User: Which surface of bacterial ribosomal protein uL29 does this antibody Fv cover?

Target: MNADELRSLEVVDLEAKVKALEEDLFKVRFQHATAQLSDTSKIGKAKRLLARARTLLAERKAAAAS

Starting Fv: VH: EVKLQESGPGLVAPSQSLSITCTVSGFSLTDYDVNWVRQPPGKGLEWLGMIDLDGDAYYNSALKSRLSISKDNSKSQVFLKMNSLQTDDTARYYCARLRVGDGNKLTIYWGQGTSVTVSS VL: DIELTQSPASLAVSLGQRATISCRASKSLTGFSGLMMFWYQQKPGQPPKLLIYLVSNRASGVPDRFWGSGSGTDFTLNIHPVEEEDAATYYCQHIGLDYTTFGAGTKLEIK

Folding the sequences together gives this model.
């Protein structure tokens, strides 16, 4: 999912997406630590996507509060 | 063969800084996270933090203001620095890494630990 | 962050009996986070040894008499039958995305 797709989500759906991305990163990090995943690029991709989603959510919450 | 070995100063005065080095062999720091754990004498385990394969560090929230974790991938070394030491920072300090063992069951690689005493 | 409360702090168990050690999380652990519970055995002068990972899976070299269970806030380590070599301190651990926490430990003695 790209940044434009994240921007199209309602706040409640974006909150759920952030939680899902946190779980995805958690799983990928654990799979790598247990030698079940040799491709470390998945960890970097998951970290960047989660960071984008968290930033968008924070911006929307700040906008709603003003 | 995977090994982790801690090296530290032994004795440090209060208010000074602690620096410990974890030297690893048998794996690359670009591929695995390394964790720091300490254990005061006669007490339980306390997680200090970790550094991931990308070099991003994560810290125990209670200690975060005093901790810094970094690494040098080319030297196979992970560094722990802790500022403003107090006597209750006296502990054995370990570095550790997770491993898949026999039959795809998990185990943990631990260093032997290095003892640090904070005393005047 | 999550806090883990182990109980009891110590217990004495006769050979061949069951030892049950509890670990309570300060928040209900759900989803993948609810699976990230681990148990360690530590004998004096040694680093900890992993016993149980992901709530209920035995680590390498761990005999069947050790087993874990639990969900939500309540997790347990069971040892049955207790043997002499099981005298040690046991720790639970929760691994979060960007933190790790240990319980305070439970000392098991053979009486």
């Amino acid at each position: 999912m790209n940044a434009d797709e994240l921007r199209s989500l309602e706040v409640v759906d974006l909150e759920a997406k952030v939680k899902a991305l946190e779980e995805d990163l958690f799983k990928v990090r654990f799979q790598h630590a247990t030698a079940q995943l040799s491709d470390t690029s998945k960890i970097g991709k998951a970290k960047r996507l989660l960071a984008r989603a968290r930033t968008l959510l924070a911006e929307r919450k700040a906008a709603a509060a003003s | 063969e995977v090994k982790l070995q801690e090296s530290g100063p032994g004795l440090v005065a209060p208010s000074q800084s602690l620096s410990i080095t974890c030297t690893v062999s048998g794996f690359s720091l670009t591929d695995y996270d390394v964790n720091w754990v300490r254990q005061p004498p006669g007490k339980g385990l306390e997680w200090l933090g970790m550094i991931d394969l990308d070099g991003d560090a994560y810290y125990n929230s209670a200690l975060k203001s005093r901790l810094s974790i970094s690494k040098d991938n080319s030297k196979s070394q992970v560094f722990l620095k802790m500022n403003s030491l107090q006597t209750d920072d006296t502990a054995r300090y370990y570095c550790a890494r997770l491993r898949v063992g026999d039959g795809n069951k998990l185990t943990i690689y631990w260093g032997q630990g290095t003892s640090v005493t904070v005393s005047s | 962050d999550i806090e883990l409360t182990q109980s009891p702090a110590s217990l004495a168990v006769s050979l061949g009996q069951r030892a049950t050690i509890s670990c309570r999380a300060s928040k209900s652990l759900t989803g993948f986070s609810g699976l990230m519970m681990f148990w360690y055995q530590q004998k004096p002068g040694q680093p900890p040894k992993l016993l149980i990972y992901l709530v209920s899976n035995r680590a390498s070299g761990v005999p069947d008499r050790f087993w874990g269970s639990g969900s939500g806030t309540d997790f347990t380590l069971n040892i049955h039958p207790v043997e002499e070599e099981d005298a040690a301190t046991y720790y639970c651990q929760h691994i979060g995305l960007d933190y790790t926490t240990f319980g305070a430990g439970t000392k098991l003695e053979i009486k």

Model: A mostly helical face, with exposed Phe26 and Phe30 beside positively charged Arg29 and Lys47. H: and L: mark the antibody's heavy and light chains, each numbered sequentially; unprefixed residues are the target's. All structures and effects here are computed, not measured.

User: H:Tyr58 grazes Arg29 and Lys47, and L:Leu54 rests on Phe30. Should I prioritize H:Y58E/L:L54Y?

Model: No particular reason; predicted binding is about unchanged, so the parent, our best design so far, stays. H:Glu58 finds no steady partner, and L:Tyr54 simply takes over the Phe30 contact.

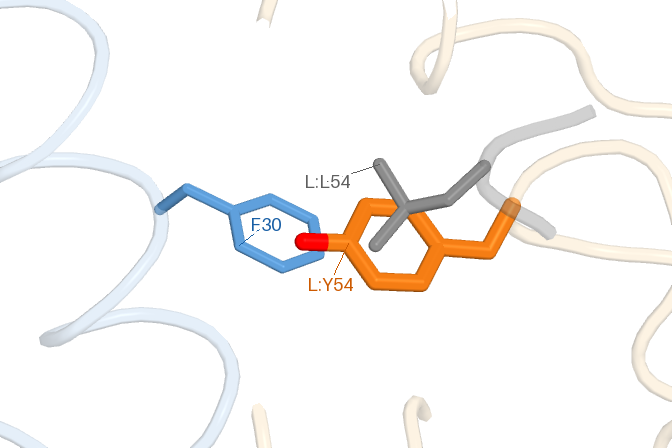
L:L54Y beside Phe30, with the old side chain gray, the new orange and target residues blue. Only one of the repeated predictions is pictured each time, with dashes for its possible hydrogen bonds; the text goes by what most predictions agree on, which may be fewer bonds.

User: H:Asp33 forms a salt bridge with Arg29, H:Leu53 touches Ile43, and L:Leu54 touches Phe30. After H:D33N/H:L53K/L:L54R, how well does it bind?

Model: Probably less well, with no reliable pose predicted. Removing a charge pair and putting charges against hydrophobic residues could each hurt.

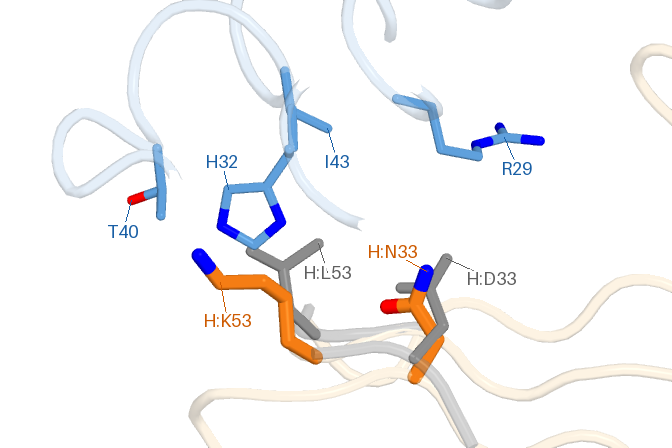
H:L53K and H:D33N with Arg29, His32 and Ile43.

User: H:Tyr32 brushes His32, while H:Asp52 bridges Arg29 and Lys47. True or false: H:Y32R/H:D52W would boost affinity.

Model: True, predicted affinity goes up, and this becomes the parent. H:Arg32 hydrogen-bonds to His32, and H:Trp52 lies against Arg29 and Lys47. Aromatic rings suit such long cationic side chains, though either substitution could explain the gain.

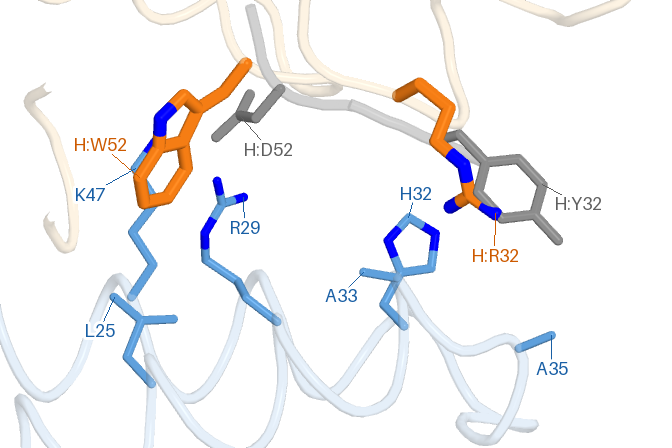
H:D52W and H:Y32R with Arg29, His32 and Lys47.

User: H:Asp31 has a backbone hydrogen bond with His32; L:Leu97 nestles against Glu22, Leu25 and Phe26. What happens with H:D31S/L:L97M?

Model: Predicted binding weakens, and the pose is uncertain. Serine could keep a backbone bond, so flexible methionine may be the poorer fit, but neither is isolated.

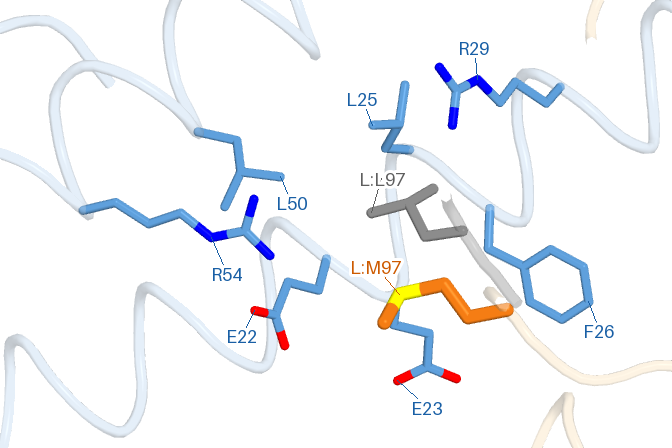
L:L97M with Glu22, Leu25 and Phe26.

User: Neither H:Gly101 nor L:Asp98 has a steady contact. Should I prioritize H:G101L/L:D98E?

Model: Yes; predicted binding rises, and both carry forward. L:Glu98 forms a salt bridge with Arg54, plausibly through its extra reach. H:Leu101 has no steady partner here, and L:Ser33 loses touch with Phe26.

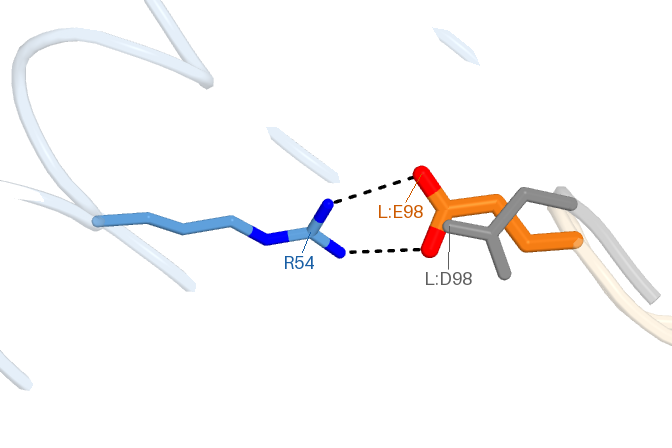
L:D98E with Arg54.

User: H:Trp52 covers Leu25, Arg29 and Lys47, H:Asp54 pairs with Lys47, and H:Arg99 skims Ala33. How well does H:W52D/H:D54F/H:R99L bind?

Model: Probably about as well as the parent, which stays. H:Asp52 regains its salt bridges, H:Phe54 meets Ile43, Gly44 and Lys47, and H:Leu99 reaches Phe30. Gains and losses may cancel, with H:Asp52 standing in for H:Asp54.

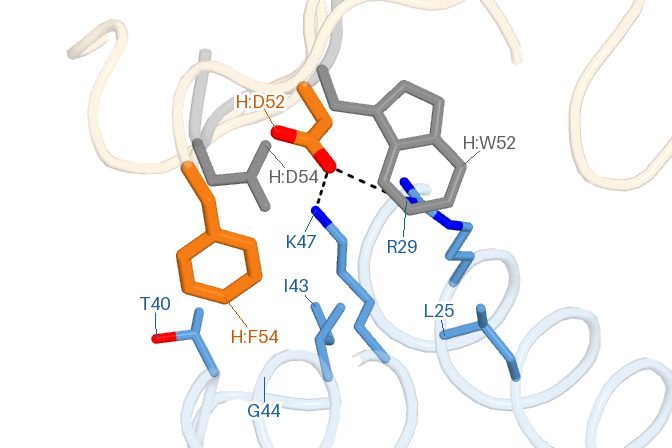
H:W52D and H:D54F with Arg29, Ile43 and Lys47.

User: H:Asp54 and H:Asp56 both pair with Lys47. True or false: H:D54W/H:D56E would raise affinity.

Model: False; predicted affinity drops sharply, with no dependable pose. Lys47 loses one acidic partner while the other lengthens, and this time no H:Asp52 can compensate.

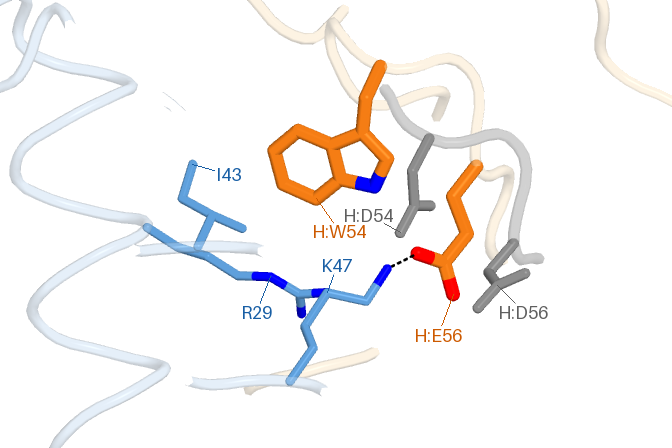
H:D54W and H:D56E with Arg29, Ile43 and Lys47.

User: What happens with H:D54R/L:L97K, replacing a Lys47 salt bridge and the leucine against Glu22, Leu25 and Phe26?

Model: Modelled binding gets much weaker, and the placement is unreliable. Arginine may repel Lys47, while lysine brings charge to a largely hydrophobic spot.

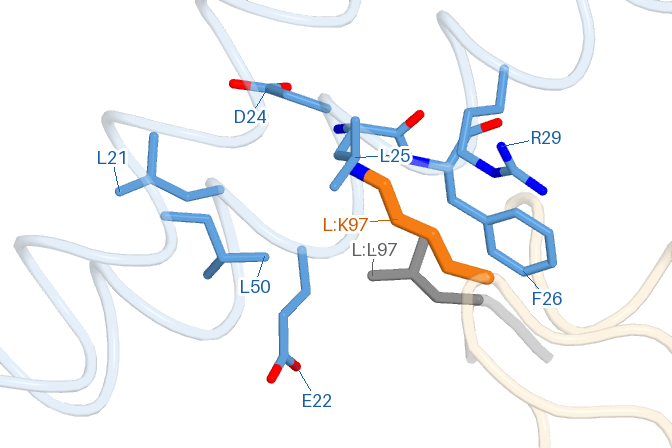
L:L97K laid onto the parent's pose, with Glu22, Leu25 and Phe26.

User: H:Arg32 hydrogen-bonds to His32, and H:Asp54 pairs with Lys47. Should I prioritize H:R32T/H:D54S?

Model: No; predicted binding falls steeply, without a convincing pose. Threonine is probably too short to replace arginine, and serine cannot form a salt bridge.

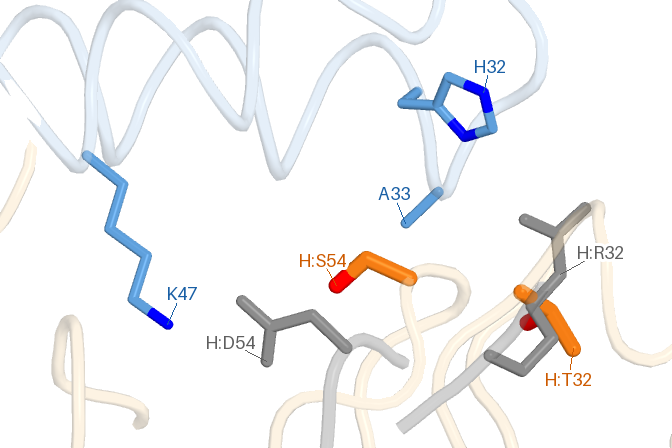
H:R32T and H:D54S with His32, Ala33 and Lys47.

User: H:Trp52 covers Leu25, Arg29 and Lys47, H:Tyr58 grazes Lys47, and L:Met36 contacts Phe26 and Phe30. How well does H:W52S/H:Y58E/L:M36Y bind?

Model: Probably far less well; no pose is predicted with confidence. H:Y58E was tolerated earlier, so suspicion falls on serine, which offers neither bulk nor charge, or tyrosine crowding the phenylalanines.

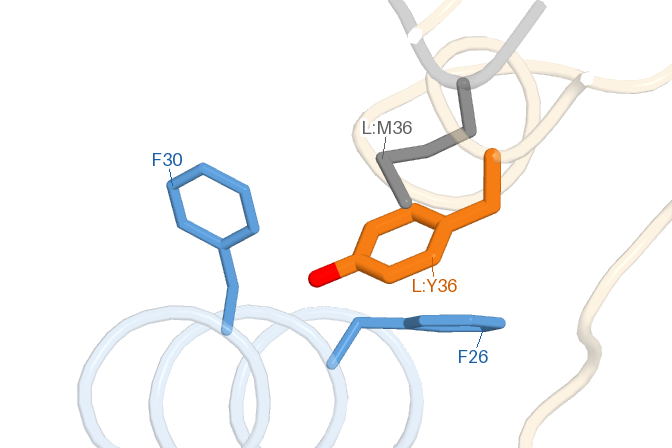
L:M36Y with Phe26 and Phe30.

User: H:Trp52 and L:Leu97 both touch Leu25, alongside their other partners. True or false: H:W52D/L:L97P would boost affinity.

Model: False; predicted affinity goes down. H:Asp52 bridges Arg29 and Lys47, and H:Tyr58 hydrogen-bonds to Arg29, but H:Asp33 loses its bridge. L:Pro97 keeps only Phe26, so reduced packing may contribute.

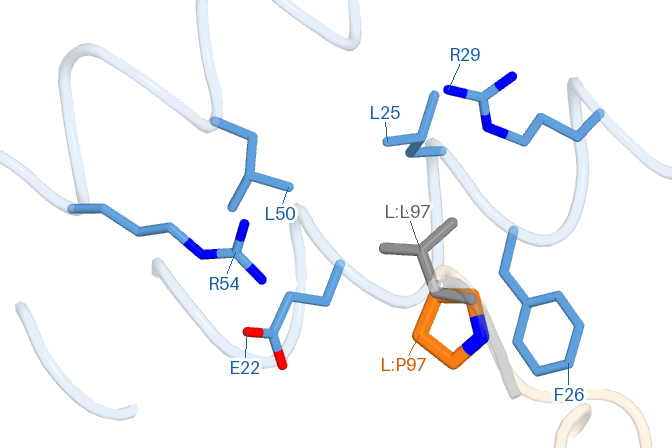
L:L97P with Glu22, Leu25 and Phe26.

User: H:Arg32 bonds to His32, H:Arg99 skims Ala33, and L:Leu97 spans Glu22, Leu25 and Phe26. What happens with H:R32Y/H:R99L/L:L97P?

Model: Binding is expected to weaken. H:Tyr32 touches Ala33, H:Leu99 meets Phe30, and L:Pro97 contacts Phe26, with a backbone hydrogen bond to Arg29. Losing the His32 bonds and Leu25 packing may outweigh these additions.

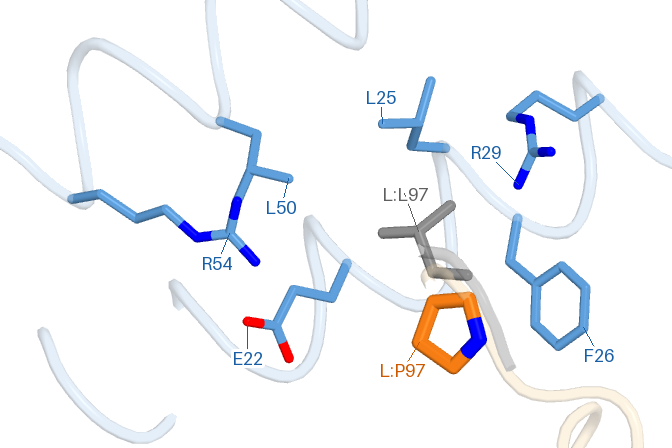
L:L97P with Leu25, Phe26 and Arg29.

User: Should I prioritize L:L97R/L:E98G, replacing that same leucine and the Arg54 salt bridge?

Model: No; predicted binding falls sharply, leaving the pose unresolved. Charge again lands beside Leu25 and Phe26, and glycine cannot pair with Arg54. Both probably cost something.

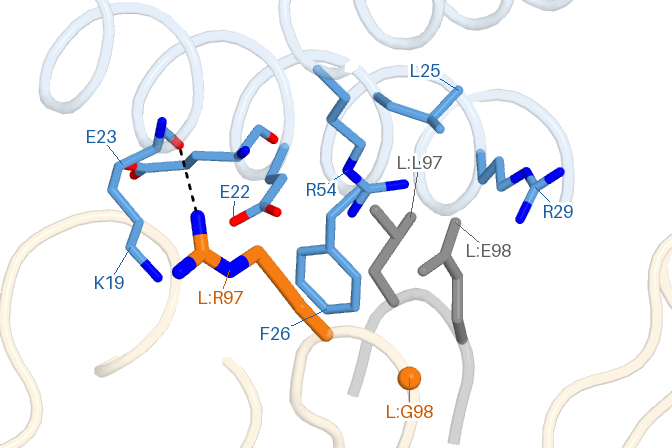
L:L97R and L:E98G with Leu25, Phe26 and Arg54.

User: H:Leu98 and H:Ile108 lack steady contacts, and H:Arg99 skims Ala33. After H:L98F/H:R99L/H:I108T, how well does it bind?

Model: Probably better, making this mutant the parent. Only H:Leu99 gains a contact, with Phe30, a natural partner for leucine. It also appeared in mutants that did not improve, so the other two substitutions may matter indirectly.

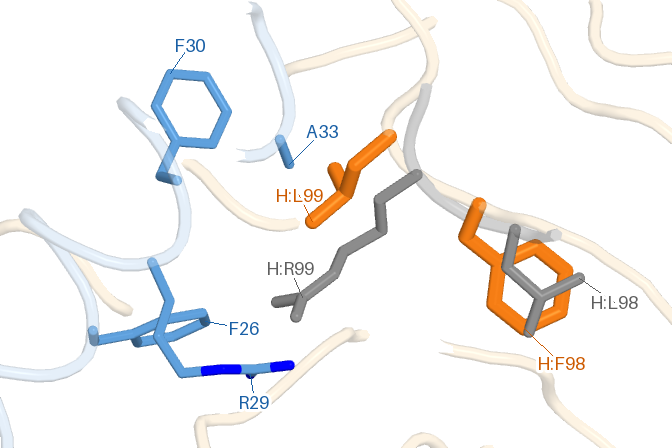
H:R99L and H:L98F with Phe26, Phe30 and Ala33.

User: H:Asp56 pairs with Lys47, H:Tyr58 grazes it, and L:Gly96 brushes Phe26. True or false: H:D56Y/H:Y58H/L:G96I would boost affinity.

Model: False; predicted affinity plunges, and no pose is trustworthy. Lys47 loses an acid, and isoleucine may strain the loop carrying L:Leu97.

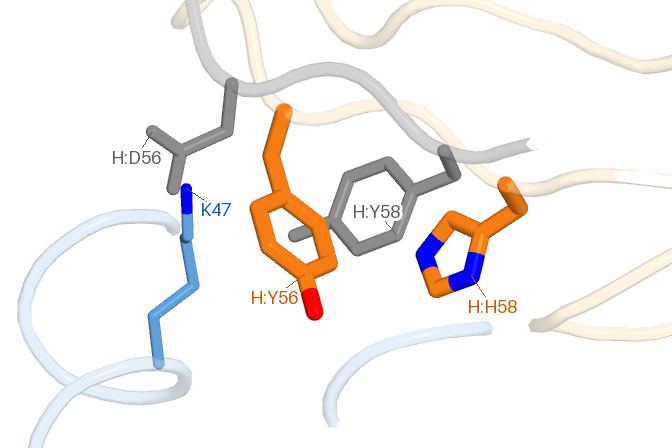
H:D56Y and H:Y58H with Lys47.

User: H:Leu53 now rests on Thr40, and L:Leu35 has no steady contact. What happens with H:L53F/L:L35K?

Model: Predicted binding improves, and both are kept. H:Phe53 reaches His32 and Ile43, perhaps filling that space better; L:Lys35 has no steady partner. H:Met50 gains Arg29 and H:Leu99 gains Ala33, while H:Trp52 loses Leu25.

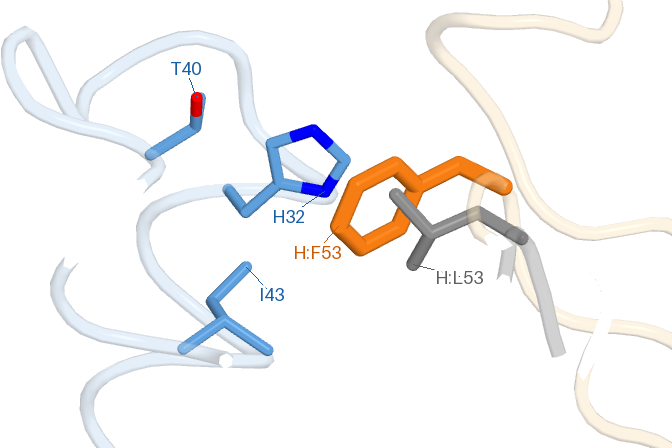
H:L53F with His32, Thr40 and Ile43.

User: H:Arg32 bonds to the His32 backbone, and H:Leu101 now touches Thr34. Should I prioritize H:R32Y/H:L101F?

Model: No; predicted binding falls. H:Phe101 keeps Thr34, but H:Tyr32 only skims Ala33 and Ala35, making the lost hydrogen bond the likelier cause.

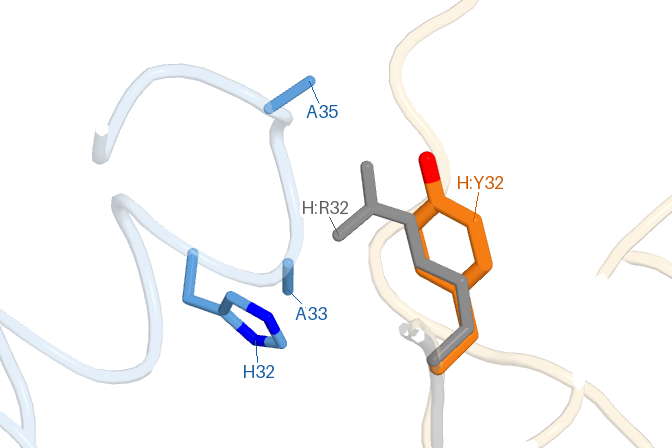
H:R32Y with His32, Ala33 and Ala35.

User: Which design is best overall?

Model: The one carrying H:Y32R/H:D52W/H:L53F/H:L98F/H:R99L/H:G101L/H:I108T/L:L35K/L:D98E. It has a confidently modelled interface and is predicted to bind far better than the start.

Final Fv: VH: EVKLQESGPGLVAPSQSLSITCTVSGFSLTDRDVNWVRQPPGKGLEWLGMIWFDGDAYYNSALKSRLSISKDNSKSQVFLKMNSLQTDDTARYYCARFLVLDGNKLTTYWGQGTSVTVSS VL: DIELTQSPASLAVSLGQRATISCRASKSLTGFSGKMMFWYQQKPGQPPKLLIYLVSNRASGVPDRFWGSGSGTDFTLNIHPVEEEDAATYYCQHIGLEYTTFGAGTKLEIK

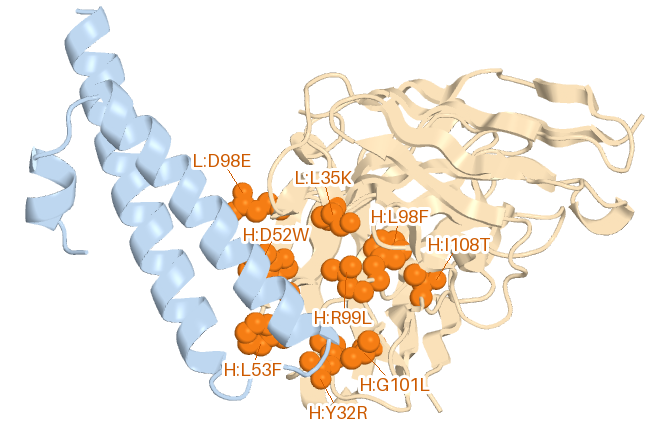
The final complex, target pale blue and binder pale orange, with substituted side chains as orange spheres.

User: What does this target want from a binder?

Model: The predictions favor hydrophobic cover for Phe26 and Phe30, from L:Phe32, L:Met36, L:Leu54 and H:Leu99, with L:Leu97 against Leu25 and Phe26. They favor acids facing the basic residues: H:Asp33 for Arg29, H:Asp54 and H:Asp56 for Lys47, and L:Glu98 for Arg54. Aromatic H:Trp52 lies along Arg29 and Lys47, H:Phe53 spans His32 and Ile43, and H:Arg32 hydrogen-bonds to His32.

Since substitutions came in groups, individual credit is inferred. Still, the predictions argue against positive charge on the hydrophobic patches, stripping acids from around Lys47 without replacement, and giving up H:Arg32 or L:Leu97.